The target was a DUF2726 domain-containing protein from Sphingomonadales.

Target sequence: MQGQFSSRALLNKSEAILFSALDKAVIARNPDWQVMAQVSLGEFLASPDKDAYFAVNSKRVDFALMDEHCRVVHAIEYQGTGHHQGSAAARDAVKKEALRKAGIGYHEVVAGHTTPSELRALVEKLVPAG

Starting minibinder sequence: MPLMLQFYEPFEAEMGDKLSKEEMRDIRYAVNLATTAYSEFSRAMREKAVKLSEEEKVEVFRKFLLAFLKGINPKLYEEVKDVLERLPQ

A model of the two together, with the target as the first chain:
Amino acid sequence: MQGQFSSRALLNKSEAILFSALDKAVIARNPDWQVMAQVSLGEFLASPDKDAYFAVNSKRVDFALMDEHCRVVHAIEYQGTGHHQGSAAARDAVKKEALRKAGIGYHEVVAGHTTPSELRALVEKLVPAG
Amino acid sequence: MPLMLQFYEPFEAEMGDKLSKEEMRDIRYAVNLATTAYSEFSRAMREKAVKLSEEEKVEVFRKFLLAFLKGINPKLYEEVKDVLERLPQ
């Protein structure tokens, strides 16, 4: 038996696939809105309370929906499949509360289970028709 | 105020009625990409314990914004670069 290395499967292009599907759905729904990917909360939140700001500014959302005024209105988190035991880190309460206080919607989509038509339906719920 | 809004809000106020919808979409695309690039840059600086002044942060963001806009729409870039170089103030 030699050293234990294995190639990583290309399974995990699913974030890129989801980004592409979200982007197409948002453009089809309202071309004045956009999807941002992998953005830190510090780039779209403000707080006069330094401690509150620093509690969240380095946290990220997988995707954000930006309106025609460059304001983030919704965050969308990509969740892995089949792994569901007590992943409190996947649902960071401090991040969710900061988004809630900022009036930003928080949504989750599940890897490998959310269909393109379900994703379009979500986008139609969240994004006004253009 | 977030850097993306420090640039976009005054830009929209000054130029929004002078540019087409398509041109304004291109500005927002450049802001989107600049914000994403800046987010990664900012994370790297925090990991290295490098602190930037507010003026330095603005300059880095502007550099990303101008670079992306030039790539997206070079004609628009030439039309508005002087405005973007004055902003956010």
């Amino acid at each position: 038996m030699q050293g234990q290395f294995s190639s990583r499967a290309l399974l995990n292009k699913s974030e890129a696939i989801l980004f592409s599907a979200l982007d197409k759905a948002v453009i089809a729904r309202n071309p004045d809105w956009q999807v941002m990917a992998q953005v830190s909360l510090g780039e779209f939140l403000a707080s006069p309370d330094k401690d509150a700001y620093f509690a969240v500014n380095s946290k990220r959302v997988d995707f954000a929906l930006m309106d025609e005024h460059c304001r983030v209105v919704h965050a969308i988190e990509y969740q892995g499949t089949g792994h569901h035991q007590g992943s409190a880190a996947a649902r960071d309460a401090v991040k969710k509360e900061a988004l809630r206080k900022a009036g930003i919607g928080y949504h989750e989509v599940v890897a490998g289970h959310t269909t393109p038509s379900e994703l379009r339906a979500l986008v139609e719920k969240l994004v006004p028709a253009g | 105020m977030p850097l993306m809004l420090q640039f976009y809000e005054p830009f929209e106020a000054e130029m929004g009625d002078k540019l087409s919808k398509e041109e304004m979409r291109d500005i927002r695309y450049a802001v989107n990409l600049a914000t994403t690039a800046y987010s990664e840059f900012s994370r790297a600086m925090r990991e290295k314990a490098v602190k930037l002044s507010e003026e330095e942060k603005v300059e880095v963001f502007r550099k990303f914004l101008l670079a992306f806009l030039k790539g997206i729409n070079p004609k628009l870039y030439e039309e508005v670069k002087d405005v973007l170089e004055r902003l956010p103030q």

All structures and binding outcomes reported here were computed, and none was measured.

The first design introduced R25S+R46Y into the starting binder, which served as the baseline, and the predicted effect on binding was strongly unfavorable. Both positions lay on helix 2. R25 had packed against target P31 and formed a salt bridge with target D32, whereas the short, neutral serine only grazed P31. R46 had rested against target S58, but tyrosine found no steady partner. Losing the salt bridge was a plausible cause, although the two substitutions could not be separated, and neither was retained.

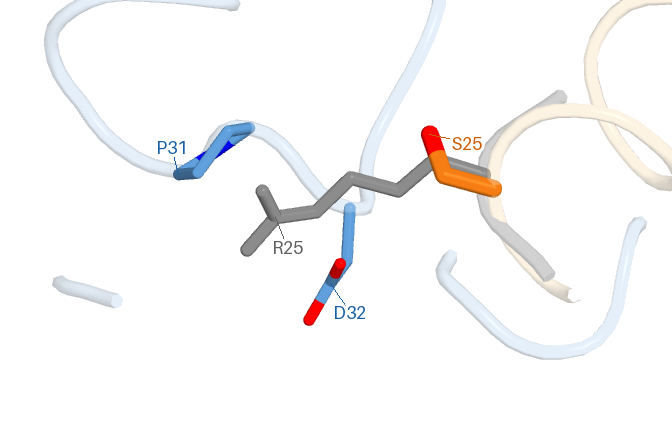
R25S beside target P31 and D32, with the old side chain in gray, the new one in orange and the target's residues in blue. Here and below, any dashes link polar atoms that lie close in one sampled model; only those that persist from model to model count as bonds in the text.

The E9F+N32L+S39N variant was expected to bind far more weakly than the baseline, and it could not be placed reliably on the target. In the baseline, E9 on helix 1 formed a salt bridge with target R71. On helix 2, N32 hydrogen-bonded to target Q34 and the backbone of V35, and S39 to the side chain and backbone of target S40. Phenylalanine and leucine side chains cannot make such bonds, and asparagine is bulkier than serine, so any of the three might have contributed. The baseline was kept.

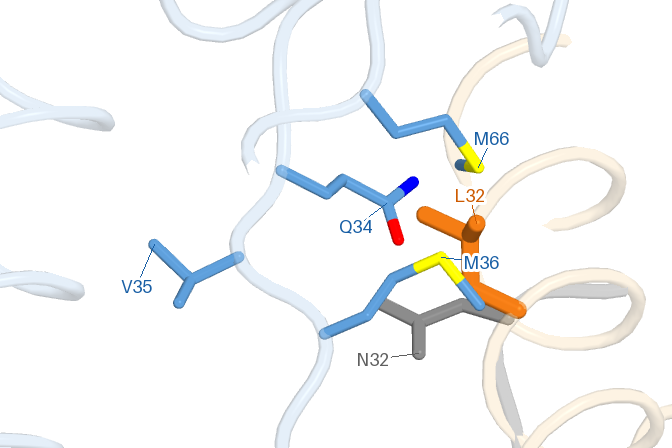
N32L, superposed on the baseline's pose, with target Q34, V35, M36 and M66.

With D17G+K21R+Y29R, the target was predicted to be held more tightly. Position 17 on helix 1 had no steady target contact before or after. On helix 2, K21 had also lacked a partner, but the longer arginine reached target D32 and formed a salt bridge. R29 only brushed target Q34, against which tyrosine had packed, while binder R28 gained a backbone hydrogen bond to Q34 and binder N32 packed against it. Either the added charge pair or this rearrangement could have helped. All three substitutions entered the new baseline.

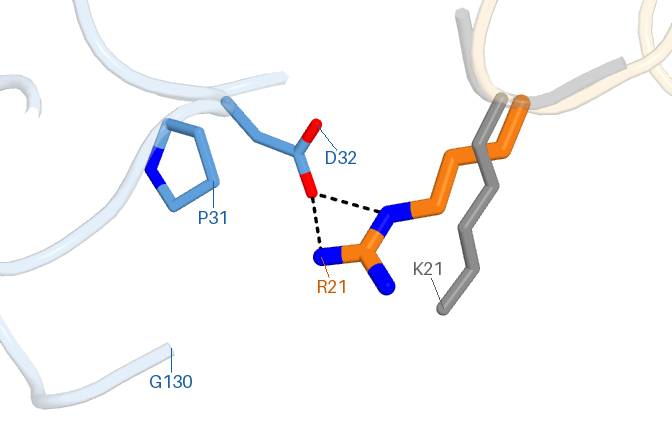
K21R with target P31, D32 and G130.

For L5R+D26E+R29Y, the computed verdict was essentially unchanged binding. L5 on helix 1 had packed against target C70 and R71, and arginine replaced that packing with a positive charge close to R71. Position 26 on helix 2 stayed clear of the target. Y29 again packed against target Q34, while the recently gained contacts of binder R28 and N32 with Q34 disappeared. The contacts did not explain why these apparent costs had so little effect, and the design was not carried forward.

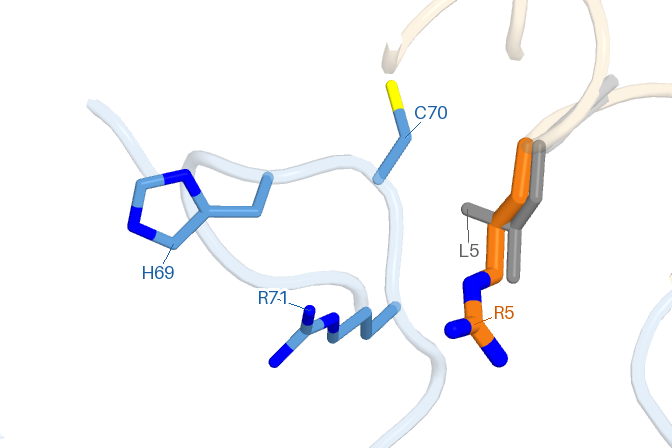
L5R with target H69, C70 and R71.

The P2I+Q6A variant, built from the same baseline, was predicted to be the stronger binder. In the N-terminal loop, P2 had packed only against target F44, whereas isoleucine extended over F44, L45 and A46. Position 6 on helix 1 made no steady contact as either glutamine or alanine. Fuller coverage of this hydrophobic patch was the likelier explanation, though the design did not isolate it. The pair was carried into the baseline.

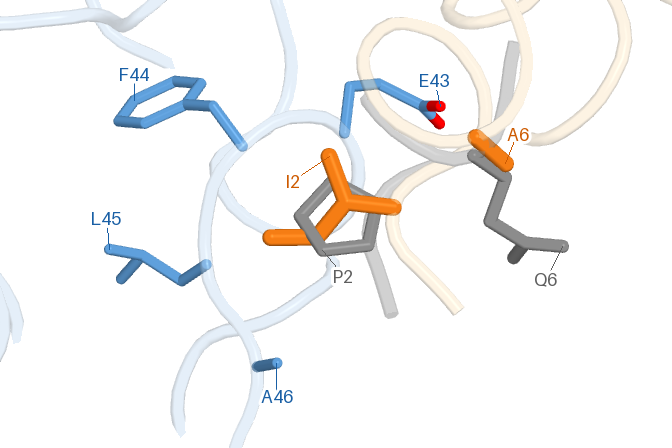
P2I and Q6A, shown with target E43, F44, L45 and A46.

The modelled effect of Y8M+E12H+N32Y on binding was highly unfavorable. On helix 1, M8 preserved the packing against target H69 and C70, but H12 merely rested against H69, to which glutamate had hydrogen-bonded. Y32 still packed against target Q34 and M36 and bonded to the backbone of A37, yet it gave up asparagine's hydrogen bonds to Q34 and V35 and its contact with M66. Binder R25 also lost its hold on target P31 and D32. The large ring may have disturbed a site suited to a small amide, but the cost could not be assigned to one substitution. The design was set aside.

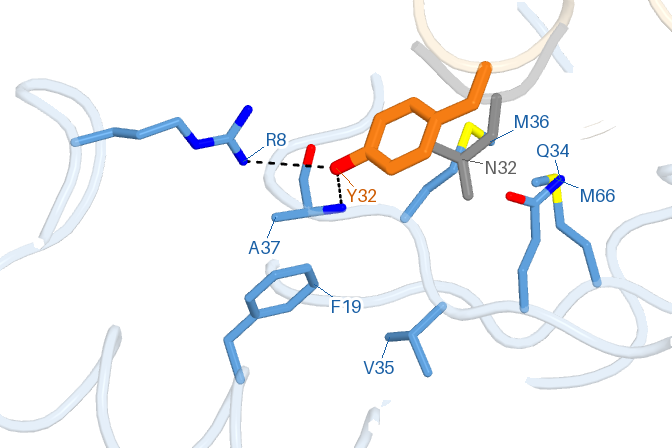
N32Y among target R8, F19, Q34, V35, M36, A37 and M66.

R28K+E40R, both on helix 2, was expected to bind on par with the baseline. K28 lost arginine's salt bridge with target D32, but kept the backbone hydrogen bond to target Q34 and the packing against C70, and it bonded to the backbone of target E68. R40 exchanged glutamate's salt bridge with target R60 for packing against target L10. Either these salt bridges contributed little or the new contacts made up for them. The baseline was unchanged.

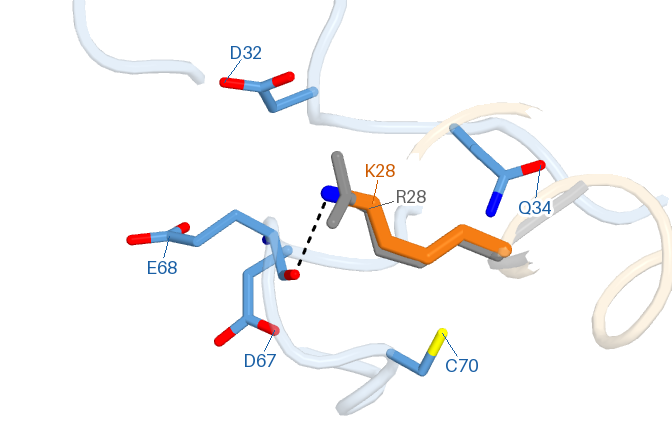
R28K with target D32, Q34, D67, E68 and C70.

Were Y8F adopted, the target would be held about equally tightly, according to the prediction. Phenylalanine packed against target H69 and C70 just as tyrosine had, and binder R28 gained a hydrogen bond to the backbone of target E68. The hydroxyl therefore appeared dispensable at this helix 1 position. With no advantage to the change, tyrosine was retained.

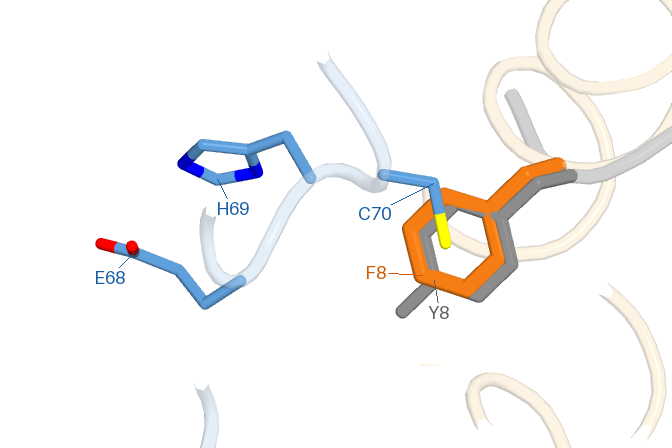
Y8F beside target E68, H69 and C70.

The verdict on R29Y+R46E+V80I was a large predicted reduction in binding, and no dependable bound arrangement emerged. In the baseline, R29 lightly touched target Q34 and V35, R46 packed against target S58, and V80 on helix 4 had no steady target contact. These modest interactions did not account for so large an effect, and the design was discarded.

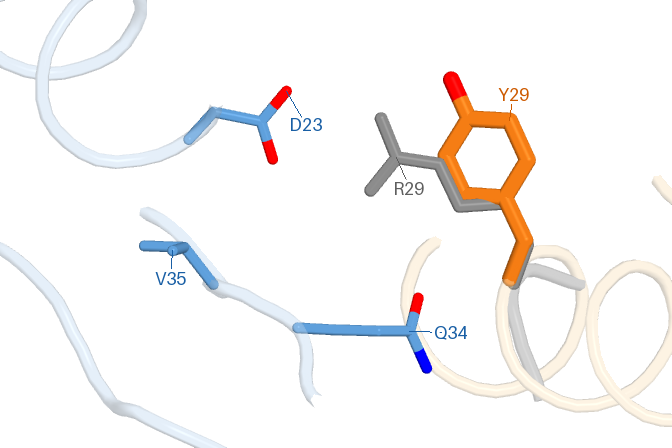
R29Y, superposed on the baseline's pose, with target D23, Q34 and V35.

The E12S variant differed from the baseline at a single position and was modelled as the weaker binder. Glutamate had reached from helix 1 to hydrogen-bond with target H69, whereas serine made no steady contact. Serine can form hydrogen bonds but was presumably too short to do so here. Histidine had earlier reached H69 without bonding to it, which suggested that both length and a well-placed acceptor mattered. E12 was kept.

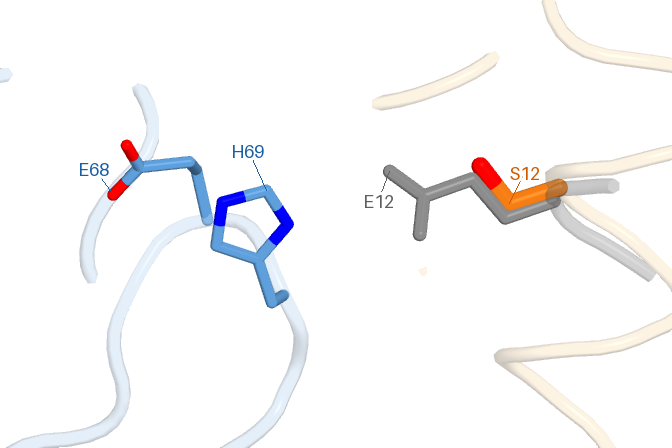
E12S beside target E68 and H69.

Introduced alone, V80I had a favorable predicted effect on binding. Neither valine nor isoleucine at this helix 4 position made steady contact with the target, and the only contact gained was between binder E40 and target L10. The extra carbon may have improved packing within the binder and so steadied its binding face, but the contacts did not establish this. I80 became part of the baseline.

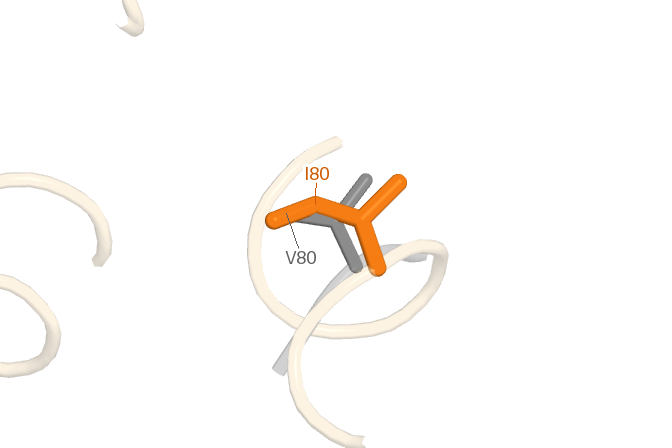
V80I, with no target residue near enough to be drawn.

The R28P+R46E+V58K variant was expected to bind much more weakly than this baseline, and its position on the target could not be determined with confidence. R28 had engaged target D32, Q34, E68 and C70. Proline would remove that long side chain and, lacking a backbone NH, probably distort helix 2. R46E reversed the charge of the residue lying against target S58, and V58K placed a charge at a hydrophobic position on binder helix 3 that had no steady target contact. Disruption of the fold was a reasonable but unproven explanation, and none of the substitutions was kept.

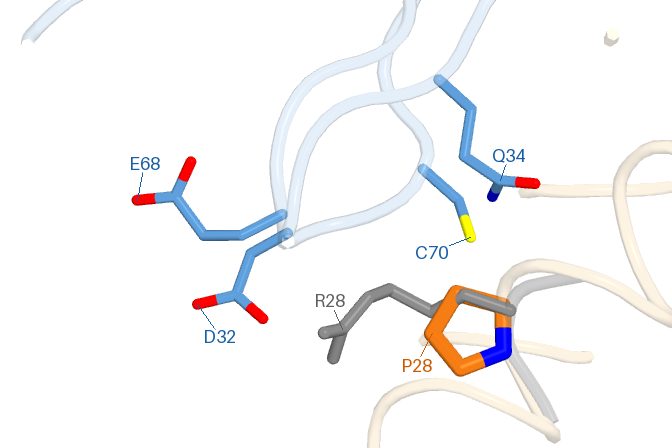
R28P, superposed on the baseline's pose, with target D32, Q34, E68 and C70.

With L5E+Y38N+E40Y, the target was predicted to be held about as tightly as before. E5 still packed against target R71 but no longer against C70. On helix 2, N38 kept tyrosine's contact with target E43 and added a hydrogen bond to it, while Y40 lost glutamate's contacts with target L10 and R60. Gains and losses may have cancelled, although this was another design in which replacing L5 and losing the R60 salt bridge carried no evident net cost. The baseline stood.

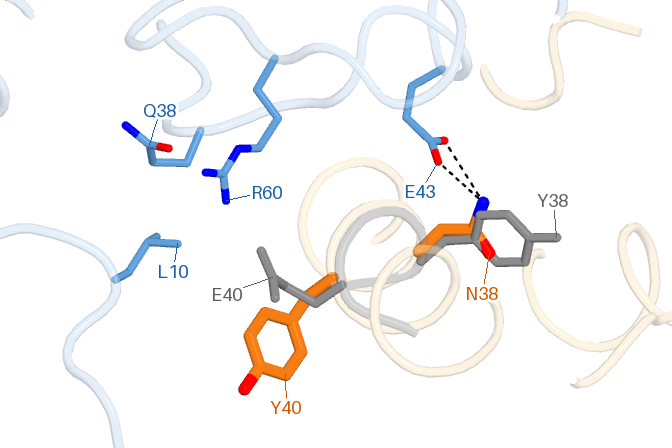
E40Y and Y38N with target L10, Q38, E43 and R60.

For R46L, the predicted verdict was little or no change in binding. Leucine scarcely reached target S58, against which arginine had packed, and binder R43 came to rest against target R60. Neither the charge nor the full length of R46 thus seemed essential, although tyrosine and glutamate, tried only in combinations, might have behaved differently. The substitution was not adopted.

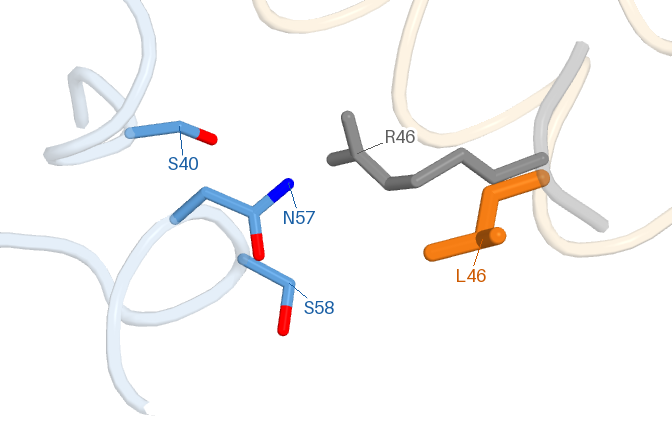
R46L with target S40, N57 and S58.

The R29Y variant, built from the baseline with no other change, was predicted to be by far the weaker binder and yielded no reliable complex. This substitution could therefore have sufficed to explain the result for R29Y+R46E+V80I. Arginine's slight contact with target Q34 and V35 offered no clear reason. Moreover, tyrosine had packed against Q34 in the starting binder and had been tolerated alongside L5R+D26E, so its effect apparently depended on the surrounding sequence. R29 was retained.

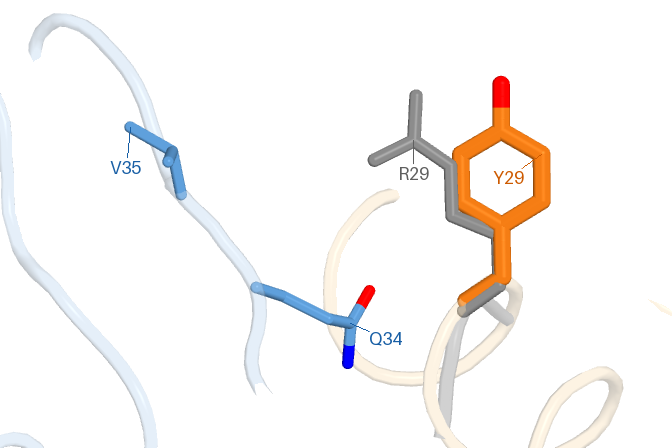
R29Y alone, superposed on the baseline's pose, with target Q34 and V35.

The reversion I2P had an unfavorable computed effect on binding. Proline still packed against target F44 but lost L45 and A46, and binder N32 lost contact with target M66. Because A6 remained in place, this design isolated the benefit of isoleucine, which most likely came from its wider hydrophobic contact. I2 was kept.

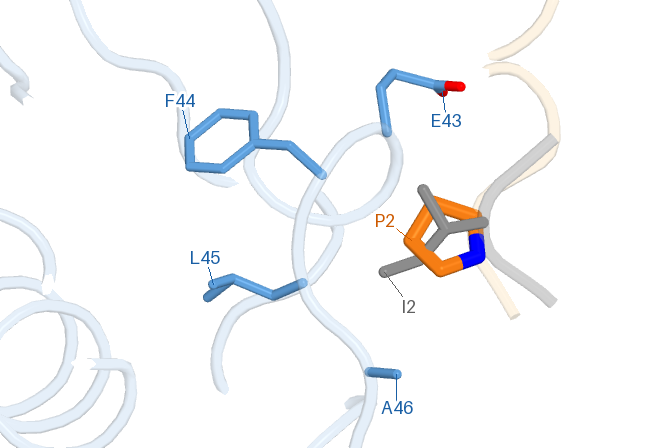
I2P with target E43, F44, L45 and A46.

The best design overall carried P2I+Q6A+D17G+K21R+Y29R+V80I. It was predicted to bind far better than the starting binder, and its interface was modelled with confidence, although the salt bridge from binder R21 to target D32 was no longer among its contacts.

Final sequence: MILMLAFYEPFEAEMGGKLSREEMRDIRRAVNLATTAYSEFSRAMREKAVKLSEEEKVEVFRKFLLAFLKGINPKLYEEIKDVLERLPQ

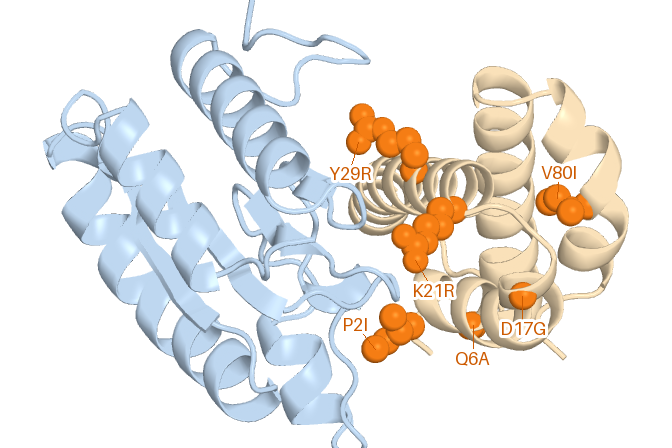
The final complex, with the target in pale blue, the binder in pale orange and the side chains that differ from the start as orange spheres.

Taken together, the predictions favored a binder that covered the target's hydrophobic F44, L45 and A46 with isoleucine at position 2 and reached target H69 with a long hydrogen-bond acceptor, glutamate, at position 12. Either tyrosine or phenylalanine served at position 8, against target H69 and C70. Single substitutions also favored isoleucine at position 80 and, in the final context, arginine at position 29, for reasons the contacts left unclear. Combined substitutions gave weaker support for keeping the small polar N32 and S39, which bonded to target Q34, V35 and S40, and the charged E9 and R25, which paired with target R71 and D32. Positions 5, 38, 40 and 46 appeared more permissive, and position 28 tolerated lysine in one combination. The predictions argued against proline at position 2, serine at position 12 and tyrosine at position 29 in the final context and, more tentatively, against large or nonpolar residues at position 32 and proline at position 28 within helix 2.